Designing a minibinder against a bacterial DUF6165 family protein

The target is a DUF6165 family protein from bacteria.

Target sequence: MTDTILVPVSAGELIDKITILNIKQAQIADDAKLANIRYELAELEKVRARLIDSVGDAYAQIPALEQELTDVNLKLWNAEDAIRDLERDGNFGSAFVDVARSIYRLNDGRASAKRKINLALGSSIVEEKGYAQY

Starting binder sequence: GSSSMSEEEEERREEMIAIFPKILEQMLRRRFGDPENAEEEAKNIIRALARSAKDPDELARRFVRVMDALRN

Predicted structure:
Amino acid sequence: MTDTILVPVSAGELIDKITILNIKQAQIADDAKLANIRYELAELEKVRARLIDSVGDAYAQIPALEQELTDVNLKLWNAEDAIRDLERDGNFGSAFVDVARSIYRLNDGRASAKRKINLALGSSIVEEKGYAQY
Amino acid sequence: GSSSMSEEEEERREEMIAIFPKILEQMLRRRFGDPENAEEEAKNIIRALARSAKDPDELARRFVRVMDALRN
Repeated sequence: MTDTILVPVSAGELIDKITILNIKQAQIADDAKLANIRYELAELEKVRARLIDSVGDAYAQIPALEQELTDVNLKLWNAEDAIRDLERDGNFGSAFVDVARSIYRLNDGRASAKRKINLALGSSIVEEKGYAQY
Repeated sequence: GSSSMSEEEEERREEMIAIFPKILEQMLRRRFGDPENAEEEAKNIIRALARSAKDPDELARRFVRVMDALRN
């Protein structure tokens, strides 16, 4: 990668990616993967710093919403482990469907948390993915 | 249920087709930097798996293999 290309993303998408990278950093032991994760996280933290400077006092709402997003993404990470364990055991019955359904519900919670961040910082009009579950 | 595919199997298959694309979309966004077409790609992948899988258990196993391949 010879150049950085700036792609417009919502504040919610930025914060979501940061929370996922923090979870990855805590969970992964491979040094090469960790180096890549740390590099990407450092770049996204620079973007967050510019966002904070841009929105000022409105950012005060974000730490609580970021924690909400972290909690959901950690639950998603753990549910992905659980569904992999069920596959390894050949268990595709009710327990499998229950875990898959919880992942679906957690995805709704993730989208809700991202939307709250976007609304708090005035980014709702750039939401392009149909994350609005209204 | 019905004899060719039980009502329970058909319900599980429909639940999987409804649920799996949402899960896969999240993983694609995590892996590839949140591309705009991740939802459509996830739906297309699950539709292809569903067409090739002979029953809901095979669909589920193949979906988990895709999840595992994307997690790293």

All structures and effects on binding described here are computed predictions, not measurements.

The first variant makes the change N72D at the binder's C-terminal tip, where the asparagine only grazes the target's K33. Predicted binding is much stronger. The new aspartate forms a salt bridge with target R110, and there is a backbone hydrogen bond with target K24. Elsewhere, the binder's Q26 gains hydrogen bonds to the target's N107 and Y104 backbone, and binder R30 also bonds to N107. A negative charge probably anchors the loose tail and helps the neighboring helix settle. This variant becomes the incumbent, the design to build on and compare against.

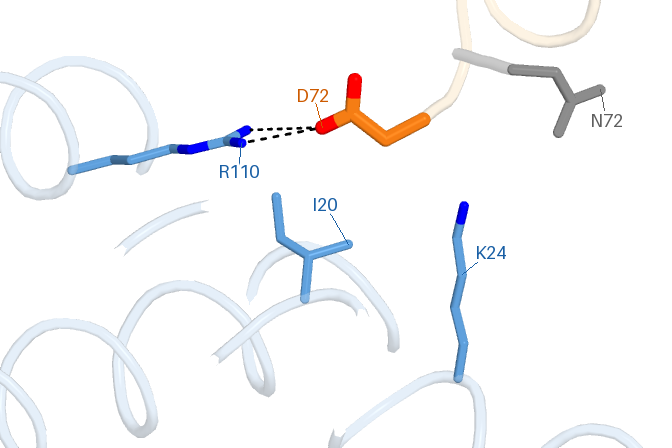
N72D near target I20, K24 and R110, with the old binder laid onto the new pose, the old side chain gray, the new one orange and target residues blue. In every panel, a dashed line is a polar contact in that particular model; the text counts only contacts that most of the models share.

In the binder's first helix, R30H replaces an arginine that hydrogen bonds to target N107 and lies against target R110, despite their like charges. Predicted binding is essentially unchanged. The histidine touches R110 and hydrogen bonds to it, while binder R71 loses its bond to the backbone of target W77. Relief from repulsion may roughly offset the lost bonds. The incumbent keeps its arginine.

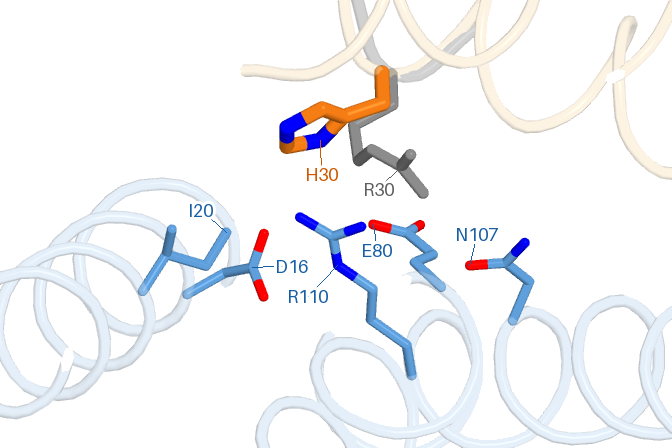
R30H among target residues D16, I20, E80, N107 and R110.

F20L, in the same helix, swaps out a phenylalanine that rests against the target's F96. The change is predicted to diminish binding sharply. Leucine makes only glancing contact with target A100, and binder Q26 loses its hold on target Y104 and D108. Leucine is hydrophobic too, but it seems to lack the reach and flat face needed to meet F96, so F20 stays.

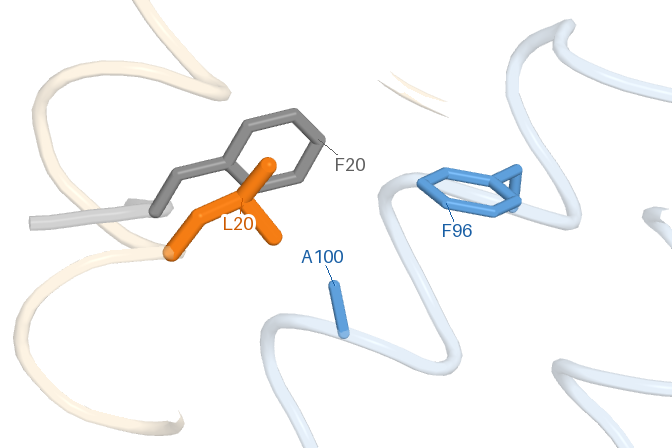
F20L beside target F96 and A100.

D57N removes the charge from an aspartate in the binder's third helix that sits against target F92. The predicted effect is positive, and the change joins N72D in the incumbent. Asparagine touches the same ring, so the contacts alone do not explain the gain. One possibility is that a neutral amide is easier than a carboxylate to shield from water beside an aromatic surface.

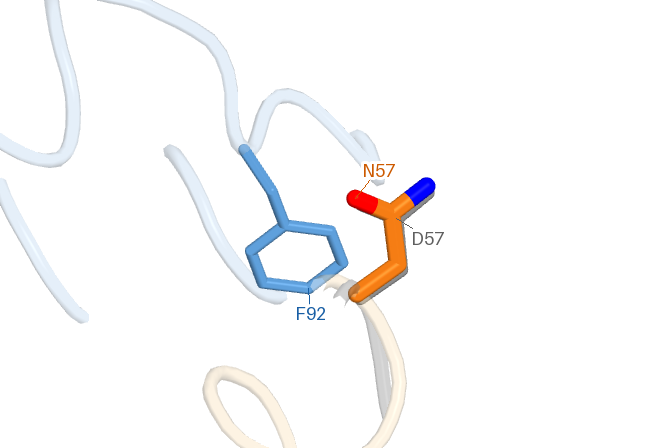
D57N next to target F92.

R71K alters an arginine in the binder's tail. On the target, that arginine lies along W77 and E80, hydrogen bonds to the W77 backbone and forms salt bridges with E80 and D81, all close to the positive R84. The variant is predicted to bind more weakly and is set aside. Lysine keeps only the unfavorable closeness to R84, and binder R65 loses its salt bridge to target E87. Charge alone appears insufficient here, perhaps because arginine's broad guanidinium group can engage several partners at once.

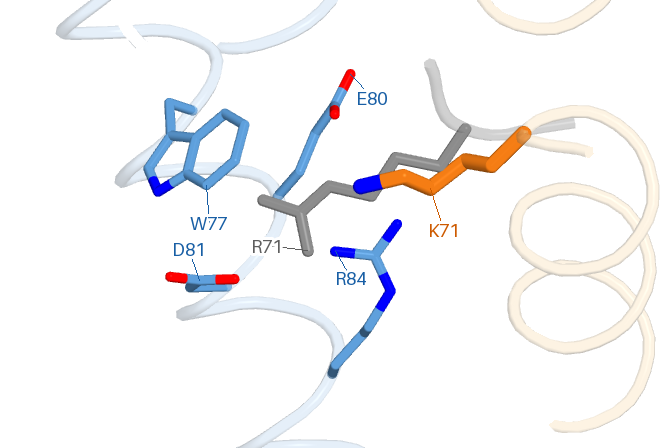
R71K with target W77, E80, D81 and R84.

Back in the third helix, D68N neutralizes an aspartate that forms a salt bridge with target R84. Predicted binding is weaker, and D68 is retained. The asparagine still touches R84 and hydrogen bonds to it, but that is probably a poor substitute for paired charges. Binder R30 gains a salt bridge to target E80, while binder Q26 loses its contacts with target Y104 and D108. The same substitution can thus be favored beside an aromatic ring and disfavored opposite an arginine.

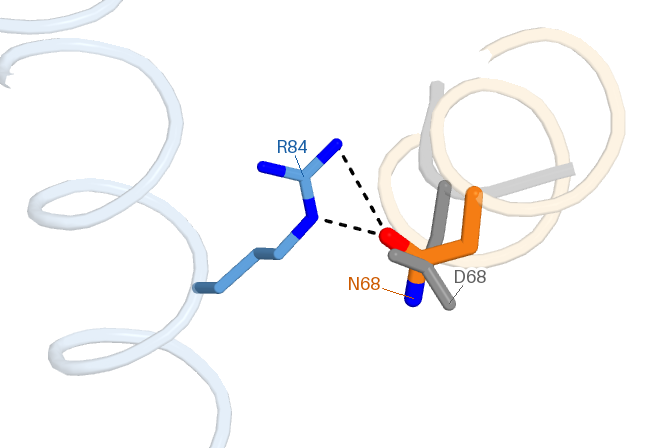
D68N opposite target R84.

R71L puts a hydrophobic side chain in place of the arginine that engages target W77, E80 and D81. The predicted effect is strongly negative. Leucine merely leans on E80, with no way to pair with either acid, which likely accounts for much of the drop. The binder's R30, M67 and D72 also lose their respective links to the target's N107, I103 and R110. The incumbent stands.

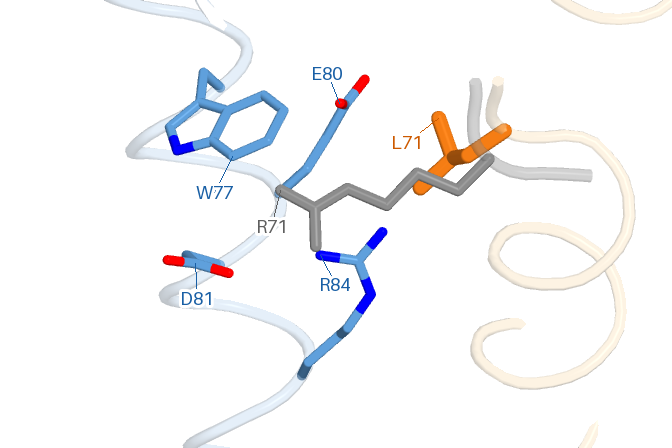
R71L alongside target W77, E80, D81 and R84.

F20Y adds a hydroxyl to the binder ring that meets target F96. This is predicted to diminish binding and is not kept. The tyrosine only brushes F96, and the contacts around it shift. Binder M16 picks up target V97 and A100, and binder R30 pairs with target E80, but binder R12, E15 and I19 lose touch with target G93, V97 and A100, respectively. The longer, more polar ring may fit this hydrophobic patch poorly enough to nudge the helix.

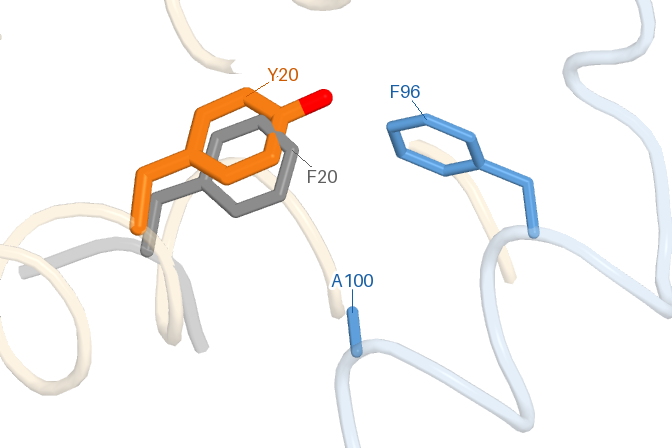
F20Y near target F96 and A100.

D72Q replaces the terminal aspartate, which has a salt bridge to target R110 and a backbone hydrogen bond with target K24. The variant is predicted to bind far more weakly, so D72 remains. Glutamine makes neither interaction and hardly reaches K24, and binder M16 slips off target F96. With both asparagine and glutamine faring much worse than aspartate, the negative charge looks like the important feature.

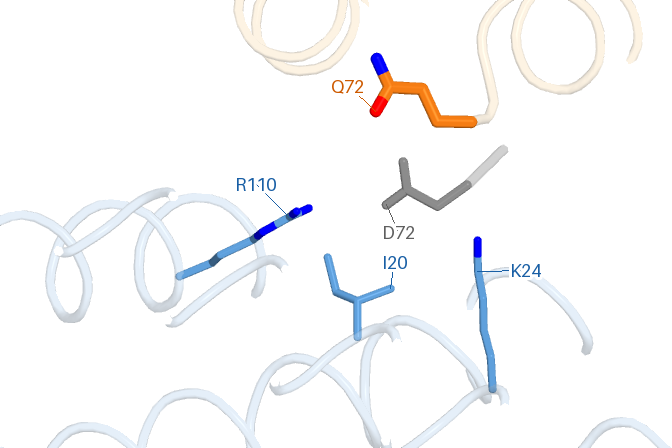
D72Q with target I20, K24 and R110.

I23E introduces an acid into the first helix, where isoleucine nestles among target A100, I103 and Y104. Predicted binding is much weaker, and the change is dropped. The variant cannot be placed reliably on the target, so there are no new contacts to interpret. A plausible cause is the cost of burying a charge against a largely nonpolar surface.

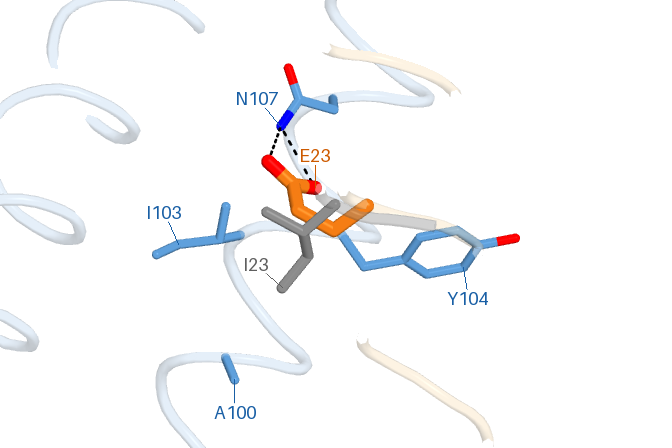
I23E and target residues A100, I103, Y104 and N107.

R30H comes up again, now in an incumbent that carries D57N, with the arginine still bonded to target N107 and lying against target R110. The predicted effect is about neutral. As before, histidine touches R110 and hydrogen bonds to it. Binder I19 trades target A100 and R101 for Y104, binder D72 gains contact with target I20, and binder M16 loses target F96. These gains and losses seem to cancel, and R30 stays.

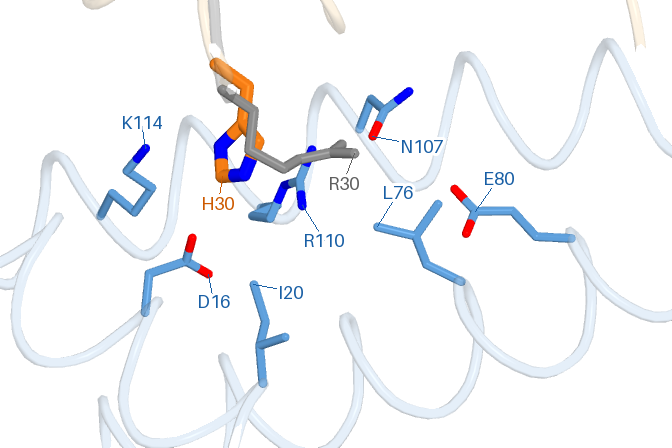
R30H amid target D16, I20, L76, E80, N107, R110 and K114.

R71Y places an aromatic ring where the binder's arginine contacts target W77 and pairs with E80 and D81. It is predicted to diminish binding greatly and is discarded. Tyrosine rests against target W77 and R84 but makes no salt bridges. Although binder R30 now pairs with E80, the binder's M16, M67 and D72 lose their links to the target's F96, I103 and R110. Ring packing apparently cannot replace the arginine's polar network.

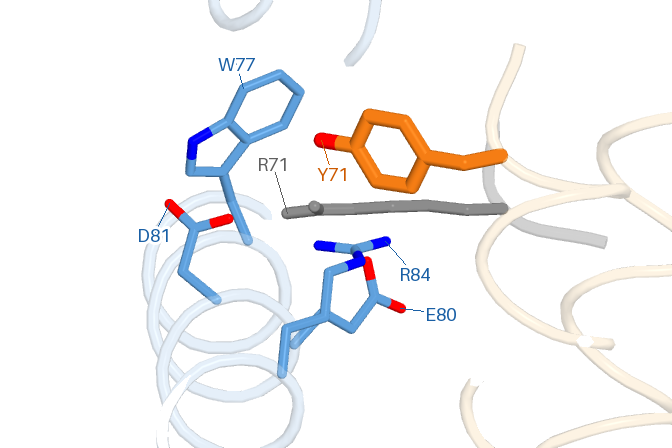
R71Y beside target W77, E80, D81 and R84.

In the third helix, R61W replaces an arginine that lies across target E87 and F92, holding E87 through both a salt bridge and a hydrogen bond to its backbone. Predicted binding is far weaker. Tryptophan still touches both residues and hydrogen bonds to E87, but the salt bridge is gone, and binder M67 parts from target I103. The lost charge pair is the likeliest cause, perhaps along with the ring's bulk. R61 is kept.

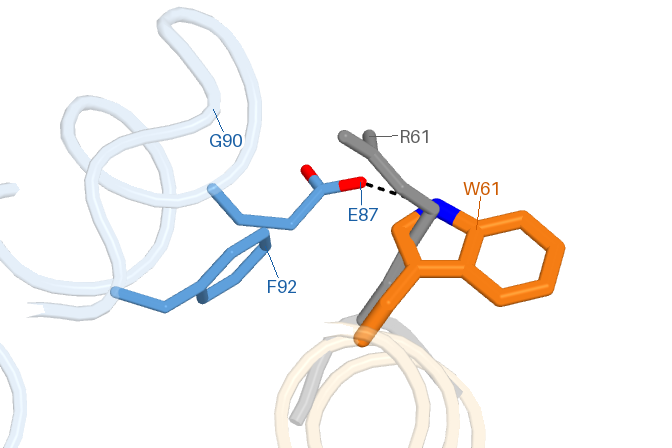
R61W with target E87, G90 and F92.

A60M lengthens the neighboring binder residue, an alanine that sits against target F92 and F96. The variant is predicted to bind about as tightly as the incumbent and is not adopted. Methionine meets the same rings, while binder M16 and I19 add contacts with target V97 and Y104, respectively. There seems to be room for a longer side chain, but little reward for it.

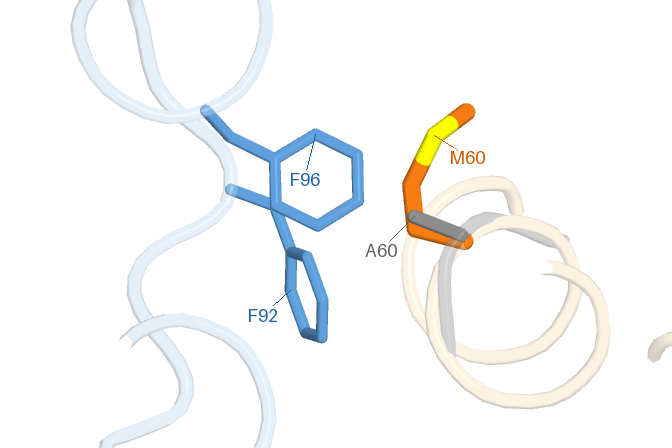
A60M next to target F92 and F96.

M16F changes a methionine in the first helix that touches target F96. This is predicted to boost binding, and F16 enters the incumbent alongside N57 and D72. Phenylalanine has the same partner, and binder R12 loses contact with target G93, so the contacts offer no clear explanation. A rigid ring may simply fit against F96 better than a flexible chain does, giving up less freedom on binding.

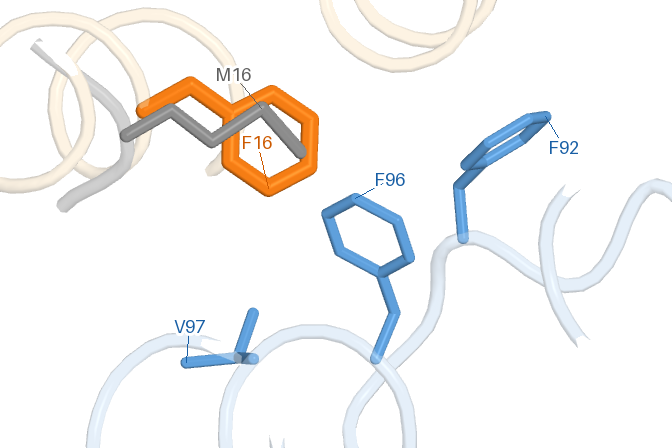
M16F near target F92, F96 and V97.

R71Q substitutes a neutral, polar side chain for the arginine that reaches target W77, E80 and D81. The predicted effect is negative, so the arginine stays. Glutamine touches E80 and hydrogen bonds to both it and target R84, and binder F16 gains contact with target V97. Those bonds probably make up for only part of the lost salt bridges and W77 contact, which would fit a smaller penalty than with leucine or tyrosine.

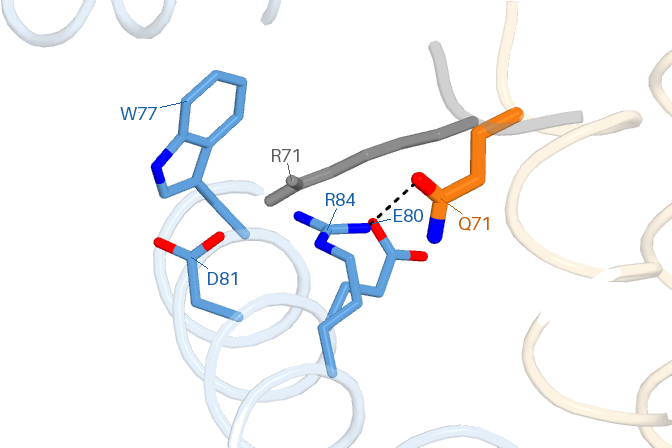
R71Q among target W77, E80, D81 and R84.

R30T puts a short, branched residue in place of the arginine that bonds to target N107 and lies against target R110. The variant is predicted to bind much more weakly and is left behind. Threonine scarcely reaches R110, and binder Q26 also loses its hydrogen bond to N107. Since histidine is tolerated, this position seems to need enough reach to make a hydrogen bond more than it needs a charge. Threonine's poorer fit in helices may contribute.

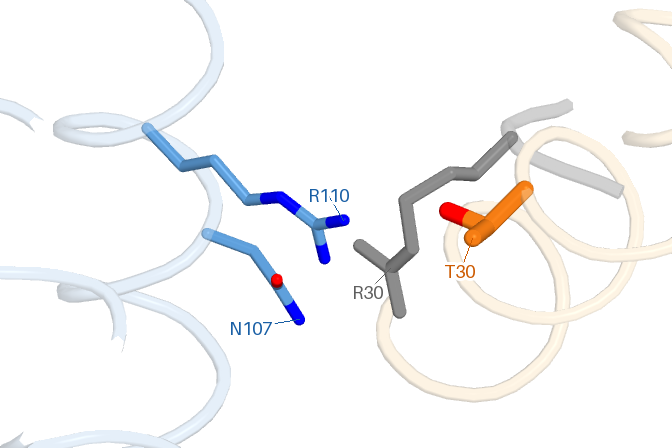
R30T with target N107 and R110.

P35Y changes a proline in a binder loop that has no consistent contact with the target. Predicted binding stays about the same. Tyrosine finds no lasting partner either, probably because the position lies outside the interface, and the incumbent keeps its proline.

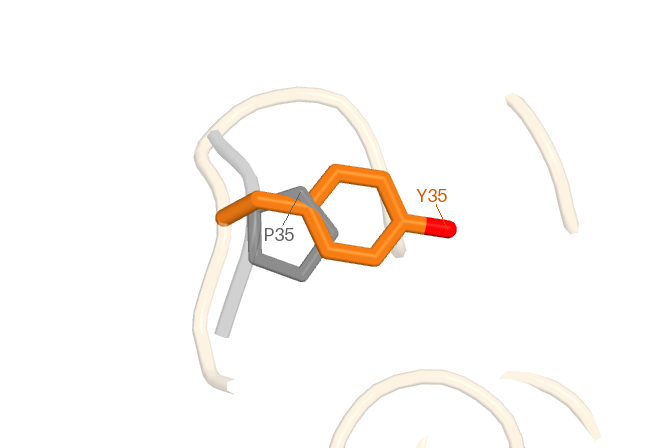
P35Y, with no target residue close enough to be drawn.

The best design overall is M16F/D57N/N72D. It is predicted to bind far more tightly than the starting binder, and its interface is modelled with confidence.

Final binder sequence: GSSSMSEEEEERREEFIAIFPKILEQMLRRRFGDPENAEEEAKNIIRALARSAKDPNELARRFVRVMDALRD

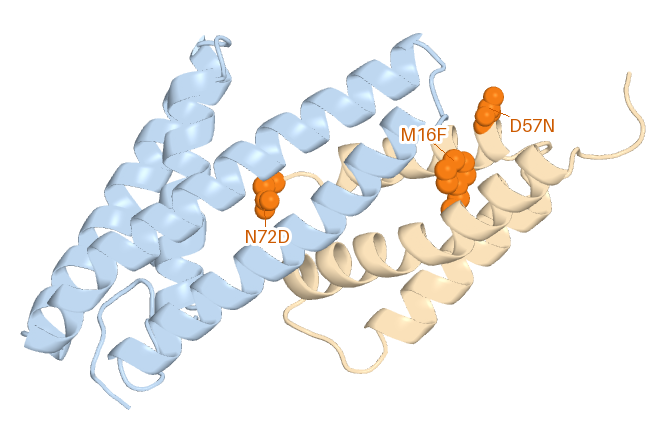
The whole final complex, with the target pale blue, the binder pale orange and the side chains that differ from the start as orange spheres.

The predictions favor a binder that covers the target's F92, F96, A100, I103 and Y104 with well-fitted hydrophobic side chains. On the binder, that means phenylalanine at 16 and 20 and isoleucine at 23, supported in the model by I19, V64 and M67, which are untested. Position 60 accepts alanine or methionine, and position 57 does better with neutral asparagine than with aspartate.

Around that core, they favor matched charges: binder R61 with target E87, binder D68 with target R84, binder R71 with target E80 and D81, and binder D72 with target R110. Binder position 30 suits a hydrogen-bonding residue with enough reach, either arginine or histidine, beside the bonds that binder Q26 makes to target Y104, N107 and D108.

The changes to avoid in the binder, by these predictions, are leucine or tyrosine at 20, an acid at 23, threonine at 30, tryptophan at 61 and neutral amides at 68 or 72. At 71, arginine is favored over every alternative tried, even lysine, which suggests that this target rewards the shape of a side chain as well as its charge.